# Designing a minibinder for an odorant binding protein

The target is an odorant binding protein from *Cylas formicarius*.

Target sequence: MNQLVLVMVLICSVYSQLQLPPERLQVVMKYNAECQKESKVPQMMLMNTLRGEFEEDDRLKNHLFCLGKRMNYIDGEGNFNETEIRKDMSTGLSNDRIEVAVKECLVRKATPIQTAFDSIHCISKEYRL

Starting binder sequence: SEEARLAQELNRLRRMSIRGEVPPPEMLRRFQALRREVAAAQIRPIVKNVMLDLLDMFIEYEQLKIQEERAKAGLPN

The predicted pose of the binder on its target:
Amino acid sequence: MNQLVLVMVLICSVYSQLQLPPERLQVVMKYNAECQKESKVPQMMLMNTLRGEFEEDDRLKNHLFCLGKRMNYIDGEGNFNETEIRKDMSTGLSNDRIEVAVKECLVRKATPIQTAFDSIHCISKEYRL
Amino acid sequence: SEEARLAQELNRLRRMSIRGEVPPPEMLRRFQALRREVAAAQIRPIVKNVMLDLLDMFIEYEQLKIQEERAKAGLPN
């Protein structure tokens, strides 16, 4: 799950979700920093995704793909690791909402990078409902 | 618990920021105040470090919003 979804899950469930493995939270923050350095995505552009503003910019797409790969959500060929994605979604969504998100959002696109960008954008809309 | 209270406050500030309920300069002051409170809190170090990292990200966001608003208004740096 990308930074936007993990941040939304963390914040929406902050009271009880701070009992999630702290090591995983630290790893997410570390991967985000590493991927931002590689992608050169502007901080404002990245933070705007928290408001649902997903600019079609290669730096943002590369950032989200990098994060997805490091989190083991998507491989270099664009194949989803659904088990790992569902595991992290279970902290913030009911089972019914998870099934909707998986069915509607984990969809292959023309490239692995576009697959990561579109899937994350789609999932973020489920969290905003 | 103190961890829970601080987490609730962080979530409250985040919601205010993304909804635009408070101007960026005041949001910045509130995030900075919470950051000082978290840094001083007697809570698990792993939780503290995560919360401080999140607060640093939100502080930078508000600072960038302030710069953006000044540039839009034609104000000097």
């Amino acid at each position: 799950m990308n930074q936007l979804v993990l941040v939304m899950v963390l914040i929406c469930s902050v009271y009880s979700q701070l009992q999630l493995p702290p090591e995983r939270l630290q790893v997410v923050m570390k991967y985000n920093a590493e991927c931002q350095k590689e992608s050169k995505v502007p901080q404002m552009m990245l933070m705007n995704t928290l408001r649902g503003e997903f600019e079609e910019d290669d730096r943002l797409k590369n950032h989200l793909f990098c994060l997805g790969k490091r989190m083991n959500y998507i491989d270099g060929e664009g194949n989803f690791n659904e088990t790992e994605i569902r595991k992290d979604m279970s902290t913030g969504l009911s089972n019914d909402r998870i099934e909707v998100a998986v069915k509607e959002c984990l969809v292959r696109k023309a490239t692995p990078i576009q697959t990561a960008f579109d899937s994350i954008h789609c999932i973020s809309k489920e969290y905003r409902l | 618990s103190e961890e829970a209270r601080l987490a609730q406050e962080l979530n409250r500030l985040r919601r205010m920021s993304i909804r635009g309920e408070v101007p960026p300069p005041e949001m910045l002051r509130r995030f900075q105040a919470l950051r000082r409170e978290v840094a001083a809190a007697q809570i698990r170090p792993i939780v503290k470090n995560v919360m401080l990292d999140l607060l640093d990200m939100f502080i930078e966001y508000e600072q960038l919003k302030i710069q953006e608003e000044r540039a839009k208004a034609g104000l000097p740096n």

Every structure here is a prediction, and every outcome is inferred from those structures without any measurement.

## Design 1: A4L/D53M

With A4L/D53M, predicted affinity is essentially unchanged, and the starting design remains the running best. The binder's Ala4 grazes the target's Tyr15, while Leu4 finds no lasting partner. Met53, on the binder's third helix, rests against the target's Met29 just as Asp53 does. The binder repositions and gains hydrogen bonds to the target's Arg51 and Gln43, without net benefit.

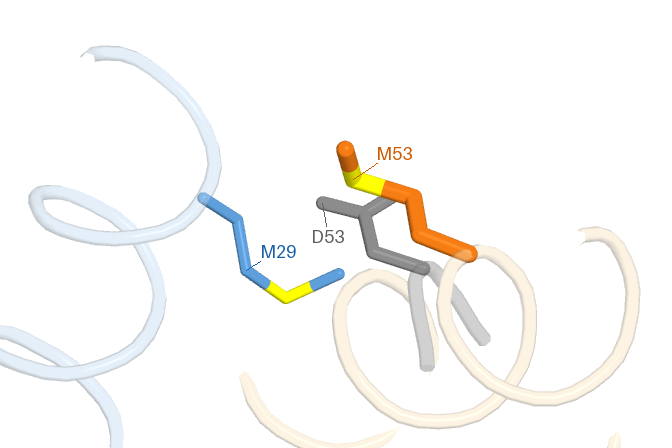
D53M beside the target's Met29, with the old side chain gray, the new one orange and target residues blue. Each close-up shows one of several predicted models, with close polar atoms joined by dashes; the text follows the consensus of the predictions, so the two can differ.

## Design 2: A4L/E60Q

A4L/E60Q comes out level with the running best in the prediction and is not kept. Binder Leu4 only brushes the target's Leu6. Gln60, similar in size to glutamate but uncharged, sits more snugly against the target's Gln43. The binder moves and its Ser17 again hydrogen-bonds to target Arg51, a reminder that extra contacts need not improve a design.

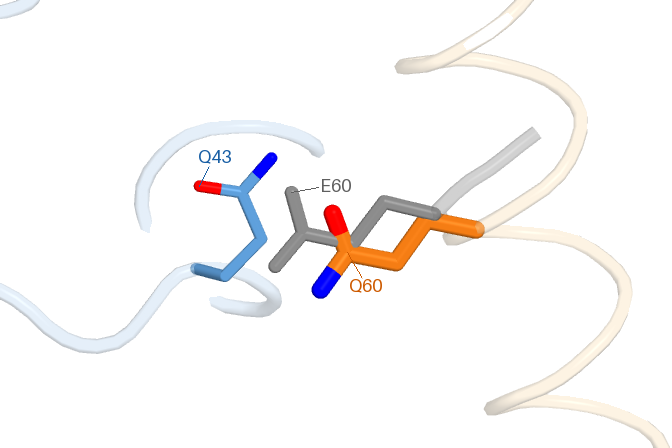
E60Q beside the target's Gln43.

## Design 3: R14M/Y61W

R14M/Y61W raises predicted affinity sharply and becomes the running best. On the binder's third helix, Tyr61 lies against the target's Met44 and Met47 and hydrogen-bonds to Arg51. Trp61 instead spans Met47, Leu50 and Arg51 and hydrogen-bonds to Asn48, while binder Phe58 reaches target Leu50 in the adjusted pose. The broad indole ring plausibly suits this partly hydrophobic surface, covering more of it while still offering a hydrogen-bond donor. On the first helix, Met14 loses Arg14's contact with target Ile11. The contacts point to tryptophan, but the two mutations' contributions cannot be separated.

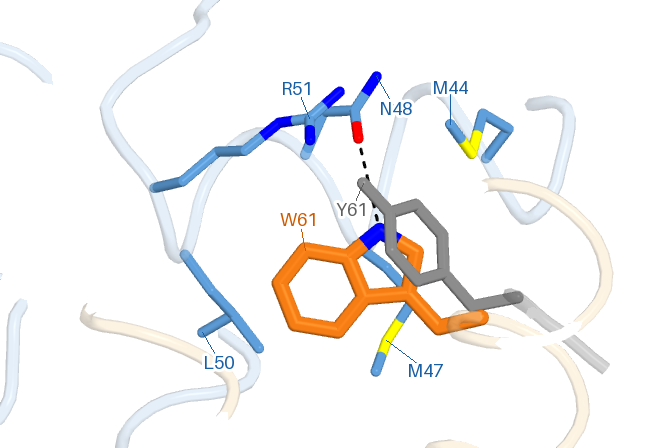
Y61W with the target's Met44, Met47, Asn48, Leu50 and Arg51.

## Design 4: I18Q/D53F

I18Q/D53F comes out far behind in the prediction and is discarded. In the running best, Ile18 on the binder's first helix meets the target's Leu50, and Asp53 skims its Met29. The variant yields no reliable complex, so its contacts are unknown. A polar amide may be a poor partner for leucine, or phenylalanine may be too bulky beside Met29.

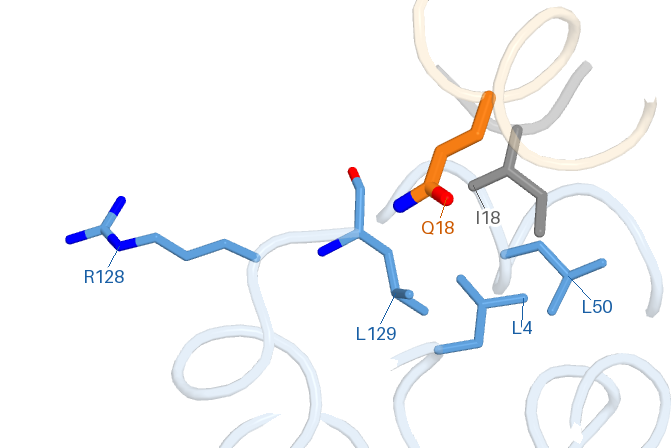
I18Q, laid onto the earlier design's pose, with the target's Leu4, Leu50, Arg128 and Leu129.

## Design 5: I18V/K65H

Predicted affinity falls with I18V/K65H, so the running best stands. Binder Val18 keeps the contact with target Leu50 and adds Arg51, and His65 settles against target Met44, which Lys65 only grazes. Elsewhere, however, the binder's Trp61 trades Leu50 for Met44, and its Val50 and Glu60 lose the target's Gln26 and Gln43, respectively. These losses may outweigh the local gains.

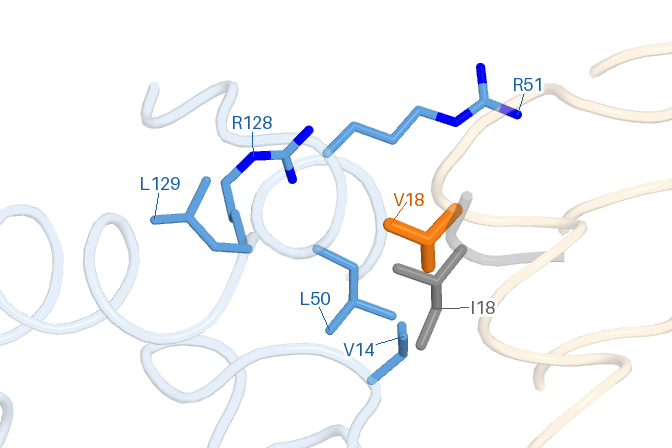
I18V with the target's Val14, Leu50, Arg51, Arg128 and Leu129.

## Design 6: L54M/M57F

L54M/M57F brings a large fall in predicted affinity and is set aside. Binder Leu54 and Met57 both contact the target's Met29, and Met57 also reaches Met47. In the variant, Met54 only brushes target Met8, and Phe57 lies against Val5 and Val9. The binder is displaced, with its Phe58 leaving target Met47 and Leu50. Both substitutions remain hydrophobic, so shape is the likelier problem.

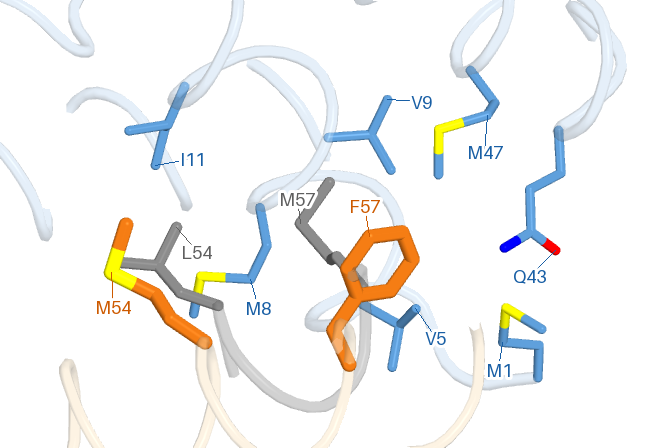
M57F and L54M with the target's Met1, Val5, Met8, Val9, Ile11, Gln43 and Met47.

## Design 7: I46N/M57K

The I46N/M57K design trails the running best by a wide margin in the prediction. Binder Ile46 nestles against the target's Pro22, Glu23 and Gln26, whereas Asn46 makes only glancing contact with Pro22 and Gln26. Lys57 leaves target Met29 and Met47 for Leu6, and as the binder moves, its Trp61 loses the hydrogen bond to Asn48. Both mutations put polar groups where nonpolar side chains touched the target, a probable cost.

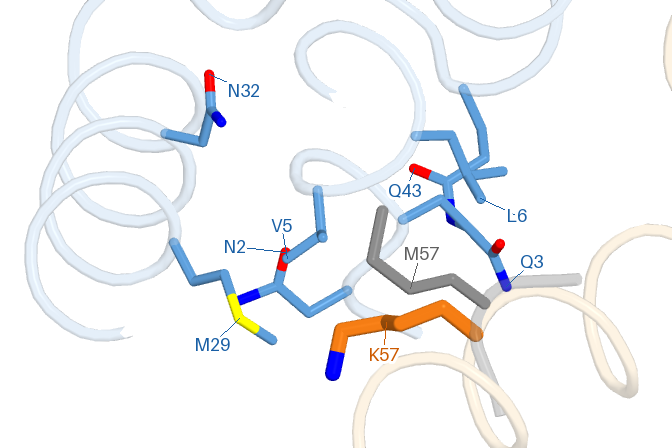
M57K with the target's Asn2, Gln3, Val5, Leu6, Met29, Asn32 and Gln43.

## Design 8: I18A/I46L

With I18A/I46L, predicted affinity drops steeply, and neither mutation is kept. No dependable pose emerges. Alanine removes most of the side chain that meets the target's Leu50, while leucine moves the branch point of the one facing its Pro22, Glu23 and Gln26. Either change could spoil a close fit.

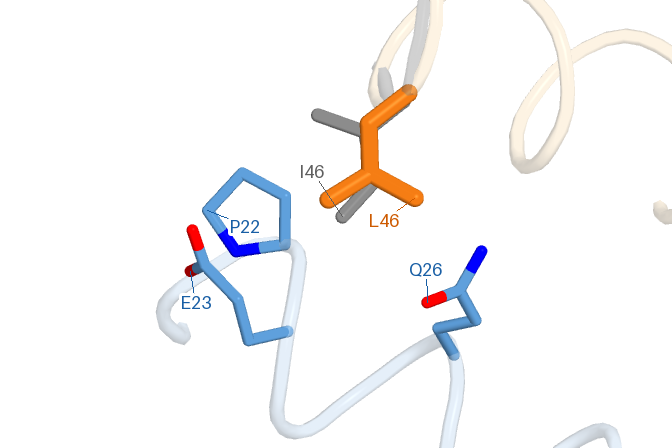
I46L, laid onto the earlier design's pose, with the target's Pro22, Glu23 and Gln26.

## Design 9: I46T/D53K

I46T/D53K comes out behind in the prediction, leaving the running best in place. In a shifted pose, binder Thr46 holds the target's Pro22 but loses Glu23 and Gln26. Threonine branches like isoleucine but is smaller and more polar, which may explain its reduced reach. Binder Lys53 contacts target Met29 more fully than Asp53 does, evidently without rescuing the design.

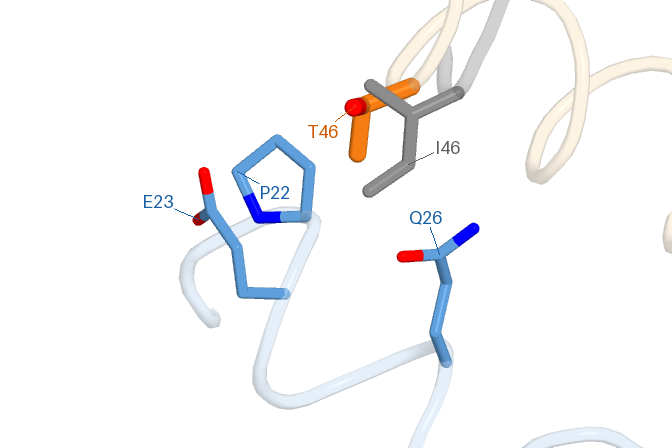
I46T with the target's Pro22, Glu23 and Gln26.

## Design 10: I46R/D53F

Predicted affinity falls heavily for I46R/D53F, which is also dropped. Arginine might seem a good partner for the target's Glu23, but the binder cannot be placed with confidence. Every replacement of binder Ile46 so far belongs to a losing design, suggesting that its compact nonpolar shape matters. Phe53 also appears in design 4, however, and could share the blame.

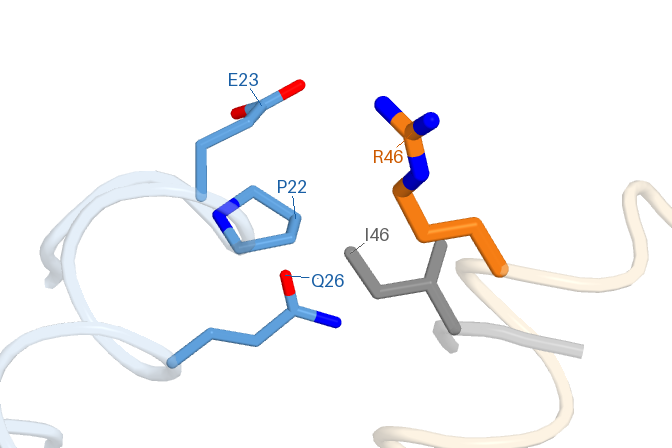
I46R with the target's Pro22, Glu23 and Gln26.

## Design 11: M14S/V50L

M14S/V50L lands far behind the running best in the prediction. Binder Met14 has no persistent target partner, whereas Val50 fits against the target's Leu25 and Gln26. With no trustworthy complex to inspect, the cause is uncertain. Leucine may overfill the space at position 50, or serine, which favors helices less than methionine, may weaken the binder's first helix.

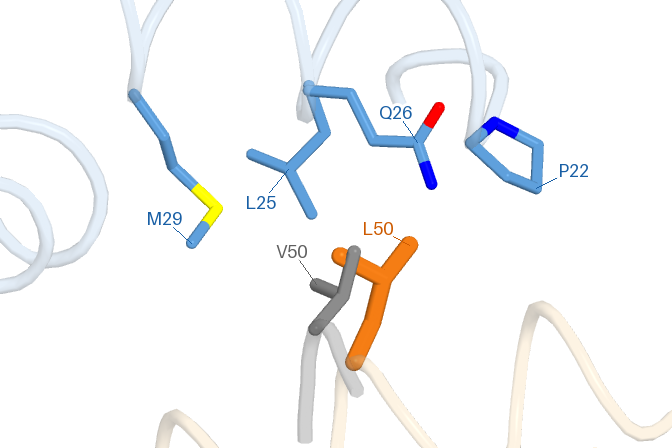
V50L with the target's Pro22, Leu25, Gln26 and Met29.

## Design 12: N49D/D53Q

Predicted affinity rises with N49D/D53Q, making this the running best. Binder Asn49 has no steady partner, but in the adjusted pose Asp49 hydrogen-bonds to the target's Gln26, whose amide can donate to a carboxylate. One helical turn away, Gln53 lies along target Met29, which Asp53 only skims. Contact with Met29 cannot be the whole explanation, since Met53 and Lys53 also make it in designs that do not improve. The gain belongs to the pair.

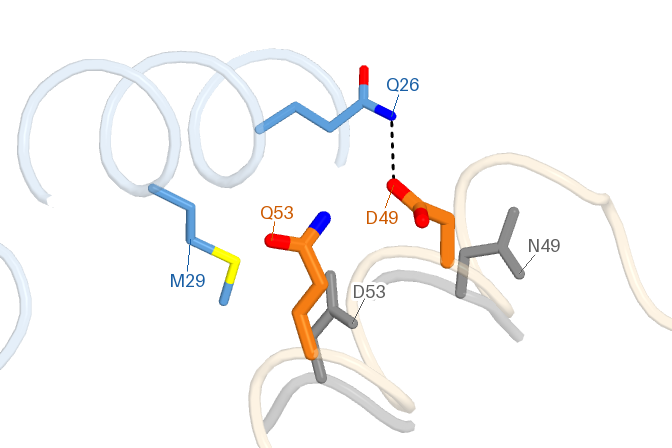
D53Q and N49D with the target's Gln26 and Met29.

## Design 13: E60Y/K65L

E60Y/K65L lowers predicted affinity greatly and is not carried forward. Binder Tyr60 keeps Glu60's contact with the target's Gln43. Leu65 removes a positive charge near target Arg51 and touches Met47, which looks favorable locally. Yet the binder shifts, its Met57 loses Met47, and its Trp61 loses the hydrogen bond to Asn48. Disturbing these neighbors probably costs more than relieving the repulsion gains.

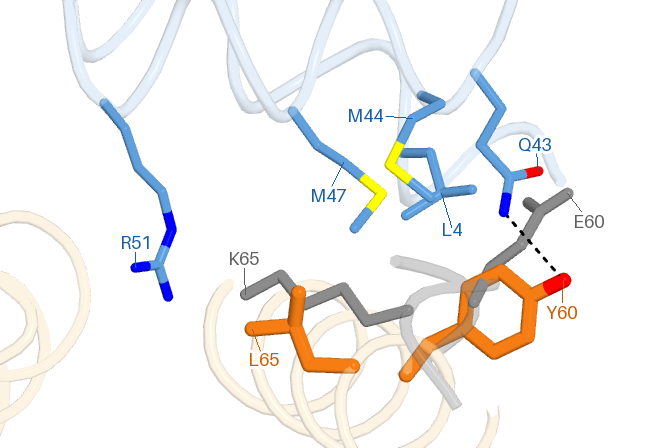
E60Y and K65L with the target's Leu4, Gln43, Met44, Met47 and Arg51.

## Design 14: I18D/V50M

The prediction puts I18D/V50M far behind, and the running best is unchanged. No credible pose is found. Binder Ile18 contacts the target's Leu50 and Arg51; aspartate could in principle pair with the arginine, but sacrifices nonpolar contact with the leucine. Met50, like leucine before it, is larger than the binder's valine and may crowd target Pro22 and Leu25.

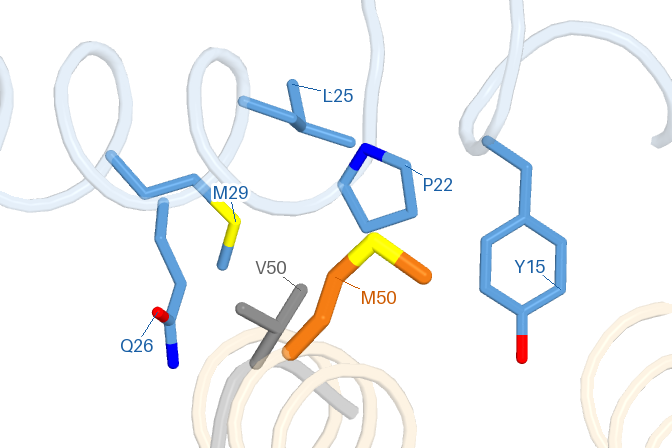
V50M with the target's Tyr15, Pro22, Leu25, Gln26 and Met29.

## Design 15: V47F/Q53V

For V47F/Q53V, predicted affinity falls a long way, and the design is rejected. Binder Phe47 still touches the target's Pro22, and Val53 still touches its Met29. The binder moves, though, and its Asp49 loses the hydrogen bond to target Gln26. The bulky ring or the short, branched valine may disturb that arrangement, although the contacts explain little of so large a loss.

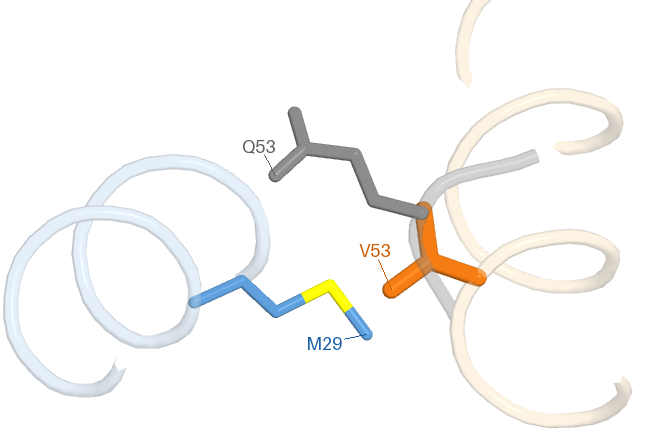
Q53V beside the target's Met29.

## Design 16: L54G/L75G

L54G/L75G comes out ahead in the prediction and takes over as the running best. Binder Leu54 rests on the target's Met29, whereas Gly54 only brushes Met8 and Met29. As the binder resettles, its Val50 gains Met29 and its Arg15 loses target Val14. Loop position 75 has no stable target contact before or after. Removing the side chain at 54 may let the helix seat better, but glycine usually destabilizes helices, and the contacts do not establish which mutation helps.

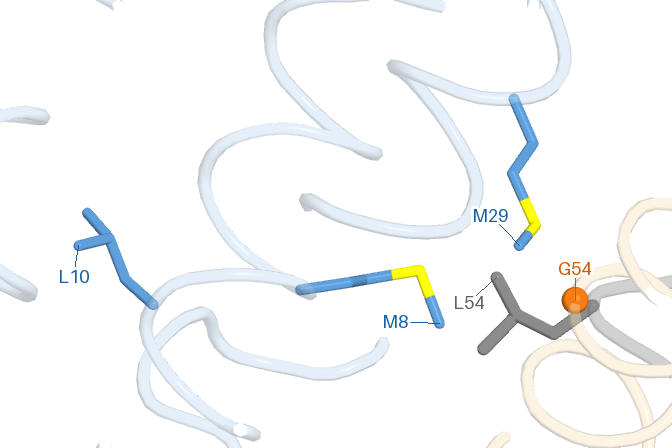
L54G with the target's Met8, Leu10 and Met29.

## Design 17: R44S/F58K

R44S/F58K causes a steep fall in predicted affinity, and the running best holds. The binder's Arg44, in a loop, only grazes target Pro22, while its Phe58 presses against target Met47 and Leu50. The variant has no reliable pose. Putting a charged lysine against that hydrophobic pair is the more plausible cause, though an effect of the loop mutation cannot be excluded.

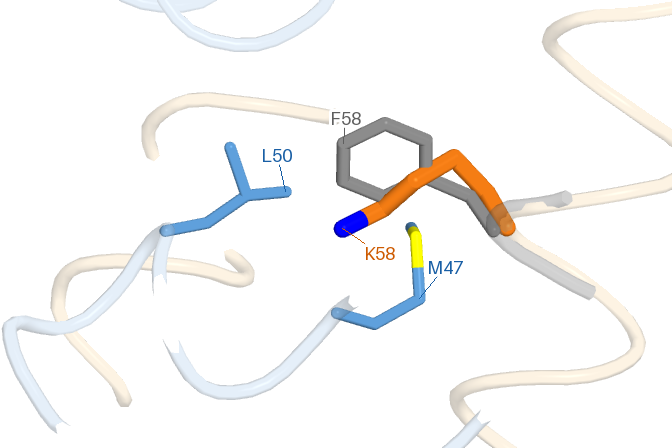
F58K, laid onto the earlier design's pose, with the target's Met47 and Leu50.

## The overall best design

Design 16 is the best overall, carrying R14M/N49D/D53Q/L54G/Y61W/L75G. Its complex is modelled with confidence, and its predicted affinity is far above that of the starting design.

Final binder sequence: SEEARLAQELNRLMRMSIRGEVPPPEMLRRFQALRREVAAAQIRPIVKDVMLQGLDMFIEWEQLKIQEERAKAGGPN

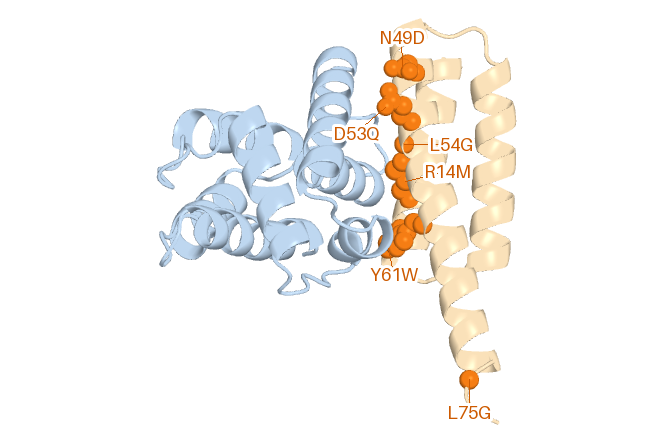
The whole final complex, with the target pale blue, the binder pale orange and side chains that differ from the start as orange spheres.

## What the target asks of a binder

The predictions favor a binder whose third helix bridges two target patches. Because mutations come in pairs, the preferences at individual positions are inferences.

At the target's Met47, Asn48, Leu50 and Arg51, they favor nonpolar cover with a well-placed hydrogen bond. The binder supplies tryptophan at 61, phenylalanine at 58, methionine at 57 and, from its first helix, isoleucine at 18. Its Glu60 and Leu64 extend the interface to target Gln43 and Met44.

At the target's Pro22, Glu23, Leu25, Gln26 and Met29, they favor compact, branched binder side chains: isoleucine at 46 and valine at 47 and 50. Aspartate at 49 offers a hydrogen bond to Gln26, glutamine at 53 lies along Met29, and position 54 can do without a side chain.

The predictions argue against polar or charged replacements at binder positions 18, 46, 57 and 58, larger side chains at 47 and 50, and phenylalanine at 53. Even conservative hydrophobic swaps appear in losing designs, and so does removal of the charge at 65. The favored designs preserve the fit at both patches at once.